Minibinder design against a DUF1971 domain-containing protein

The target is a DUF1971 domain-containing protein from Pseudomonadota.

Target sequence: MSSPQPPDRFYKATPVFDEHTLPDKLRNAHQTKAGTWGVIRVLEGRLRYVIEETQAETVLTPEHPGLVLPGQLHHVEPLGAMRMQVEFYDHPPALDDEA

Starting binder sequence: QRPLTAEQLARFFARYFAFLRYLERSYRDRFPSPEAFRRFMRQVTRVAARQMREALRKFLAARQ

Structure prediction before any mutation:
Amino acid sequence: MSSPQPPDRFYKATPVFDEHTLPDKLRNAHQTKAGTWGVIRVLEGRLRYVIEETQAETVLTPEHPGLVLPGQLHHVEPLGAMRMQVEFYDHPPALDDEA
Amino acid sequence: QRPLTAEQLARFFARYFAFLRYLERSYRDRFPSPEAFRRFMRQVTRVAARQMREALRKFLAARQ
């Protein structure tokens, strides 16, 4: 039977980046590892979050984080001065959950 | 860059809905209480809805 662990804890987080230190990988189309989601946190300022499949743009702020689904190609672009961090979450392997 | 089609938008939405259903089935028992899980789901759904709304906006803009 499942263990009642608090699944809101990330297992890994990036360093805090600003508009100068944001790595090129994050500025260009990329995706998380299989079975991993990301949460894009903006600590200060604004960040443009682009999902490649739709080219839709969402402006992220400290009040509005971004959700990254496993395998979803995306990138981010600073909208001026900002600070941000990505949290990575595992989920338990779902029985019979196949893509 | 090609305009977003209705089929692409529908598949995009379906991914979010499938994901939310997956959380409901697989994550509910991972929280210390039903209220903690509902709070988590509200936050995730709000973020997902915003992202889906922006895709809809992109689709509609291409239809001008």

All structures and binding outcomes described here are computer predictions, not laboratory measurements.

1. With R15N+Q51A, predicted affinity is much lower than for the starting design. Originally, R15 in the binder's first helix forms a salt bridge with target E53, while Q51 in its second helix rests against target Y49 and L67 and hydrogen-bonds to the L67 backbone. Asparagine lacks the charge and alanine lacks the amide. The new complex cannot be modelled reliably, and either loss could be responsible.

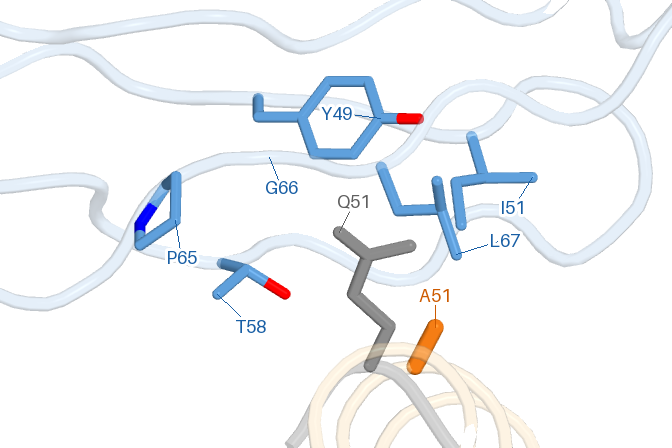
Q51A near target Y49 and L67, with the old side chain gray, the new one orange and target residues blue. In every panel, a dashed line is a polar contact in that particular model; the text follows the consensus of the predictions, so the two can differ.

2. S26A+R50P scores far below the starting design. Binder S26 has no consistent target contact, but R50, in the second helix, lies against target T58 and H64 and hydrogen-bonds to the V59 backbone. Proline cannot reach as far and tends to disrupt helices, making it the likelier cause, although no dependable binding mode emerges to confirm this.

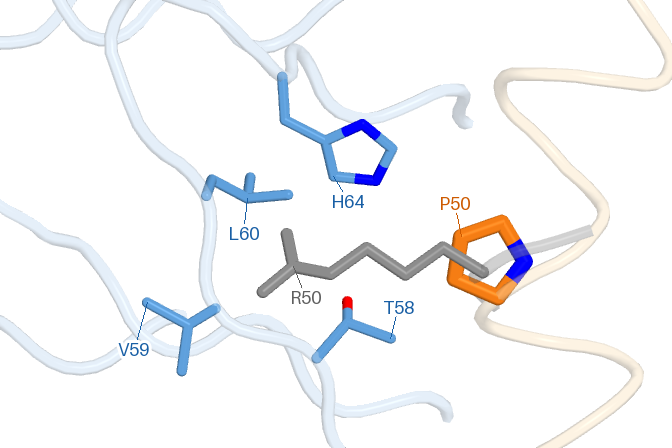
R50P beside target T58, V59 and H64.

3. R15K+K58V gives much higher predicted affinity than the start. Binder K15 retains the positive charge and the salt bridge to target E53. In the second helix, the compact, nonpolar V58 touches target A56, whereas lysine touched Q55. Binder F40 also gains contact with target P7, and binder R46 with A99 and the D97 backbone. Neither change can be credited alone, and both are carried forward.

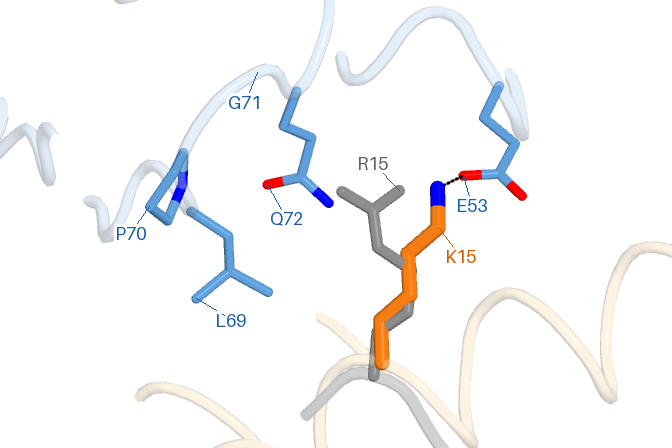
R15K with target E53, L69 and Q72.

4. Adding Q8R+F40M raises predicted affinity above that of design 3. In the binder's first helix, Q8 only grazes target E53, while the longer arginine hydrogen-bonds to its backbone. In the second, flexible M40 lies against target A94 and D96 instead of P7. Binder Y16 gains contact with target L67, F19 with P93, and Y27 a hydrogen bond to the P92 backbone. These gains may outweigh the contacts that binder Q43 and R46 lose with target D96 and D97. Both changes stay, making this the best design so far.

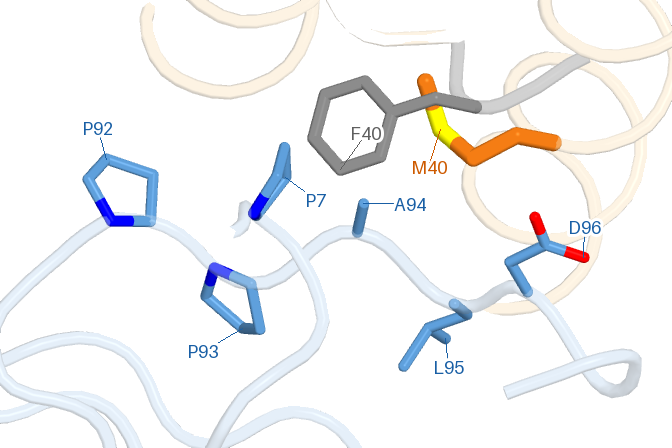
F40M among target P7, A94 and D96.

5. K15T+Y22F scores below design 4. Short, uncharged threonine gives up the salt bridge to target E53 and only brushes L69 and Q72. Binder F22, in the first helix, still meets target P92 as tyrosine did. The missing charge pair is the more plausible cause, though neighboring contacts also rearrange.

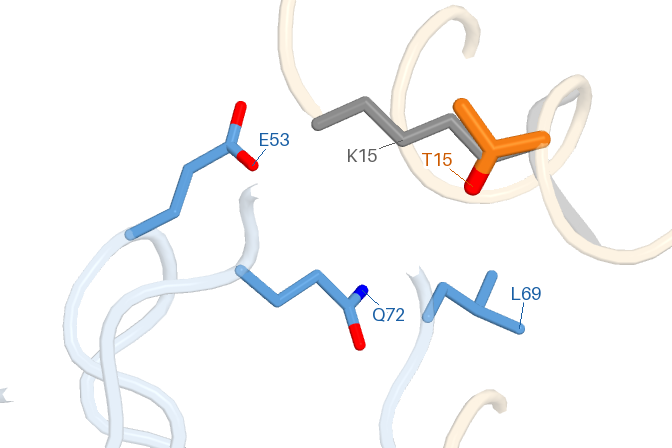
K15T near target E53, L69 and Q72.

6. Predicted affinity is far lower for L4V+Y27L than for the best design so far. In the binder's opening loop, valine keeps leucine's contact with target T54. Y27, late in the first helix, normally touches target P7, P92 and A94 and hydrogen-bonds to the P92 backbone; leucine retains only a faint contact with A94. Aromatic rings fit well against prolines, so losing this ring probably matters most.

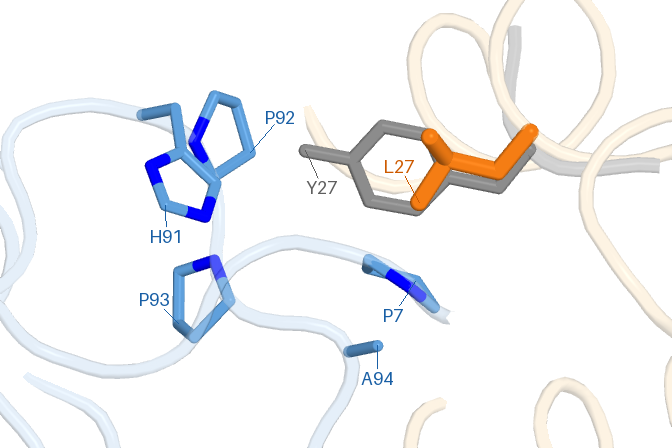
Y27L with target P7, P92 and A94.

7. R30A+V47I scores about level with design 4, which remains the best design so far. In the loop between the binder's helices, alanine abandons R30's contact with target P7 and its hydrogen bond to the Q5 backbone. In the second helix, V47 touches target P65 and L95, while the similarly branched isoleucine touches P65, G66 and L67. Either both changes are tolerated or their effects cancel.

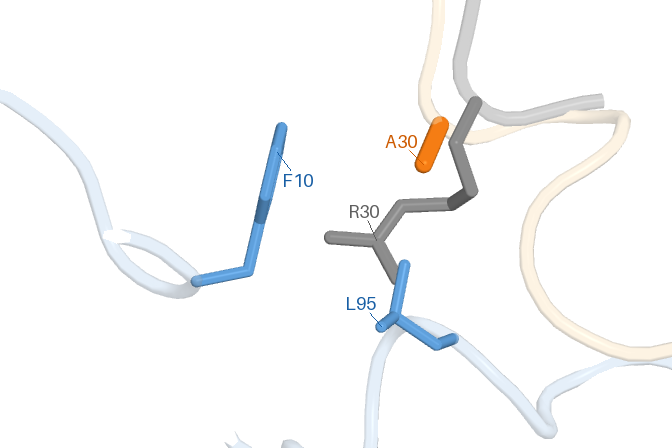
R30A with target F10 and L95, the old binder laid onto the new pose.

8. For Y27F+R30S, predicted affinity is lower than for design 4. Binder F27 meets target H91 and P92 but has no hydroxyl to bond with the P92 backbone. Binder S30 loses the bond to target Q5 and makes only marginal contact with P7 and R9. Since design 7 dispenses with R30 at no net cost, the missing hydroxyl is a reasonable, though unproven, explanation.

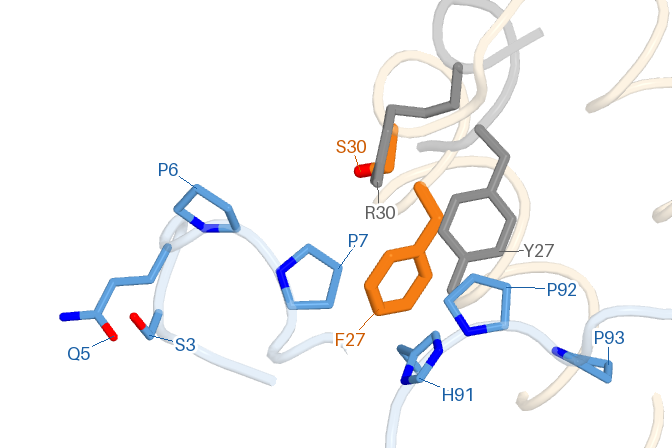
Y27F+R30S near target Q5, P7, H91 and P92.

9. F12H+R50E falls far below the best design so far. In the binder's first helix, histidine keeps phenylalanine's contacts with target I51 and T54, although it is more polar. Binder E50 hardly reaches target T58 and H64 and loses the hydrogen bond to the V59 backbone. Like design 2, this suggests that arginine's length and hydrogen-bond donors suit the site.

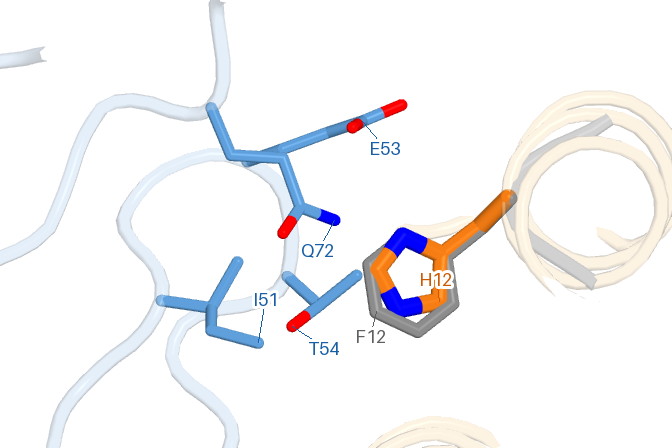
F12H beside target I51 and T54.

10. Y27M+V47Y has much lower predicted affinity than design 4. Methionine removes the binder's ring and hydroxyl near target P92, while tyrosine puts a bulky ring where valine meets target P65 and L95. Lost contacts and crowding are both possible, but the modelled complex is too uncertain to distinguish them.

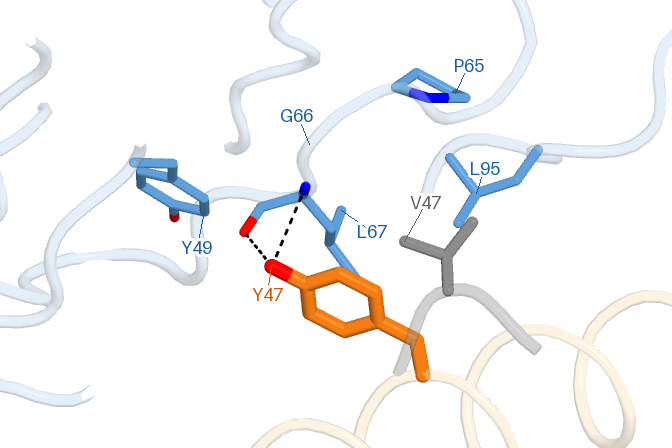
V47Y among target P65, L67 and L95.

11. With F19V+E54I, the binder scores far below design 4. F19, in its first helix, spans a nonpolar patch of target W37, L67, L69, P92 and P93, which valine is probably too small to cover. Isoleucine also replaces binder E54, whose side chain lies along target E57 and T58. No reliable arrangement is found, so the new contacts are unknown.

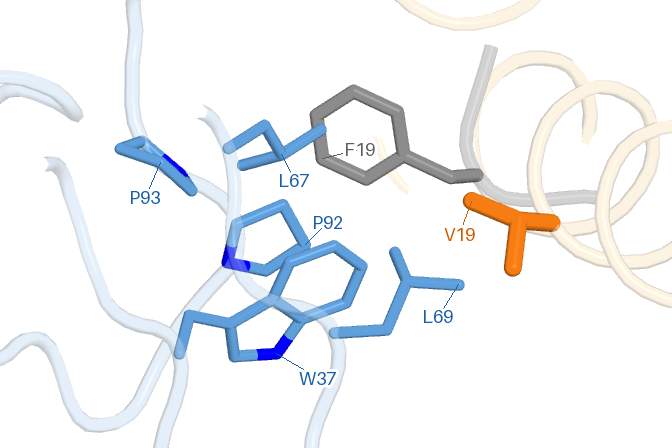
F19V with target W37, L67, L69, P92 and P93.

12. Y16H+V47A lowers predicted affinity sharply relative to the best design so far. Y16, in the binder's first helix, rests on target L67 and L69 and hydrogen-bonds to Q72; the smaller histidine keeps only L69. Binder A47 touches target L67 instead of P65 and L95. Binder F19 also loses target L67, P92 and P93, suggesting that the smaller side chains unsettle the nonpolar center despite new hydrogen bonds elsewhere.

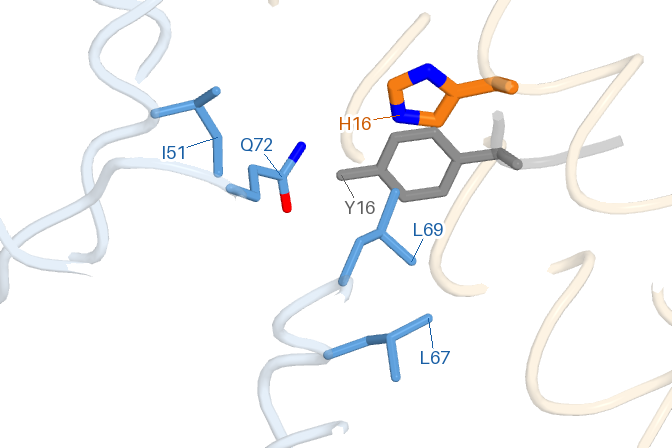
Y16H near target L67, L69 and Q72.

13. Y16W+V47Q also scores far below design 4. Binder W16 keeps only the contact with target L69, while Q47 leaves target P65 and L95 to touch L67 and hydrogen-bond to its backbone. The binder shifts, and its F19 loses the same contacts as in design 12. With both smaller and larger rings losing the bond to target Q72, tyrosine's particular shape may matter, although position 47 changes in both designs.

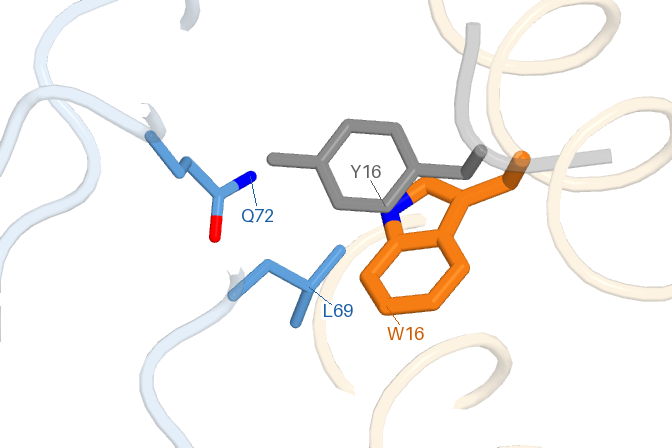
Y16W with target L69 and Q72, the old binder laid onto the new pose.

14. Predicted affinity for Y27F+Q51R is much lower than for design 4, and the binder's placement is uncertain. Phenylalanine again removes the hydroxyl near target P92, and a longer, charged arginine replaces the glutamine that fits against target Y49 and L67. Design 8 also contains Y27F and suffers less, which points toward Q51R as an added burden.

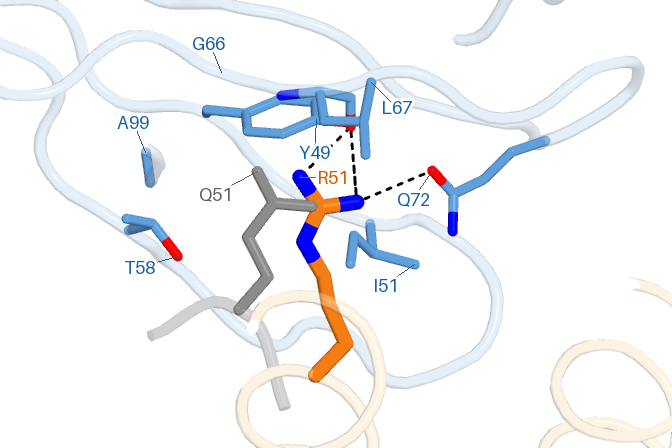
Q51R beside target Y49 and L67.

15. R8H+Y16E scores far below the best design so far. Histidine may be too short to keep binder R8's hydrogen bond to the target E53 backbone. Glutamate replaces the ring of binder Y16 with a charge beside target L67 and L69, a poor chemical match. Both explanations are tentative because the complex is not predicted with confidence.

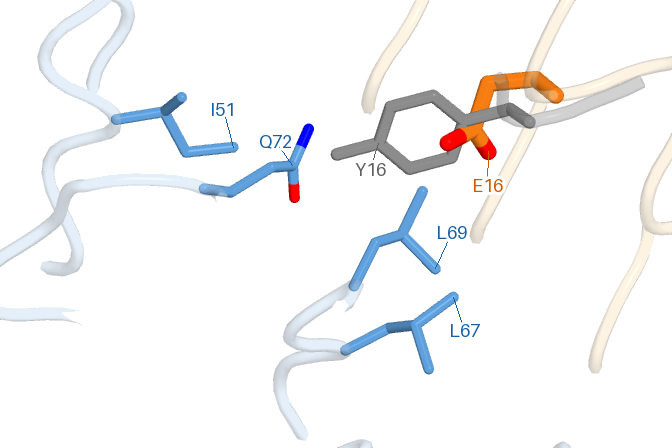
Y16E near target L67, L69 and Q72, the variant laid onto the earlier design's pose.

16. Q51D+E54W gives far lower predicted affinity than design 4, with no trustworthy model of the complex. Aspartate is shorter than binder Q51 and lacks its amide for bonding to the target L67 backbone. Tryptophan adds considerable bulk where binder E54 meets target E57 and T58. Either could spoil the fit of the second helix.

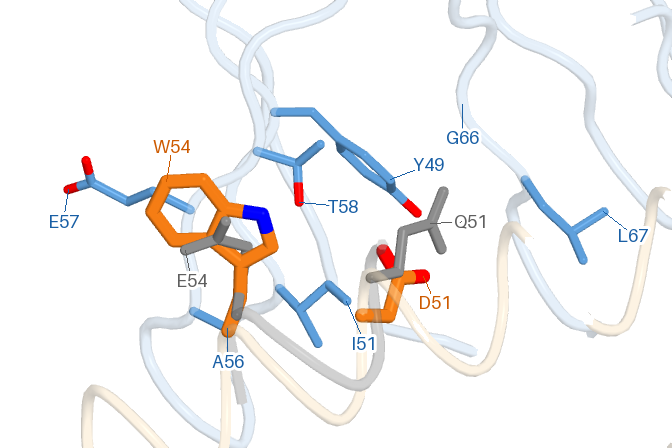
Q51D+E54W with target Y49, E57, T58 and L67.

The best design overall is design 4, carrying Q8R+R15K+F40M+K58V. Its interface is modelled with confidence, and its predicted affinity is much higher than that of the starting design.

Final binder sequence: QRPLTAERLARFFAKYFAFLRYLERSYRDRFPSPEAFRRMMRQVTRVAARQMREALRVFLAARQ

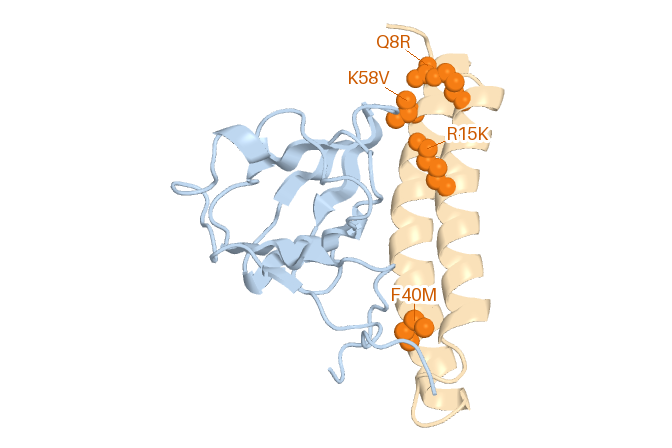
The final complex, with the target pale blue, the binder pale orange and side chains that differ from the start as orange spheres.

For this target, the predictions favor a row of aromatic side chains on the binder's first helix: F12 against target I51 and T54, Y16 against L67, L69 and Q72, F19 over the patch from W37 to P93, and Y27 against P7 and P92. Beside them, a positive charge at binder position 15 pairs with target E53, whose backbone binder R8 also reaches.

On the second helix, they favor R50 and Q51, which hydrogen-bond to the target backbone at V59 and L67, and a branched nonpolar residue, valine or isoleucine, at binder position 47 near target P65. Binder M40 and V58 supply modest nonpolar side chains at the edges, while binder R30 appears replaceable.

Because the changes come in pairs, these preferences are inferences. The predictions weigh against replacing the central aromatic residues, removing the charge at binder position 15, substituting R50 or Q51, making position 47 tiny, polar or aromatic, and putting a bulky hydrophobic residue in place of binder E54.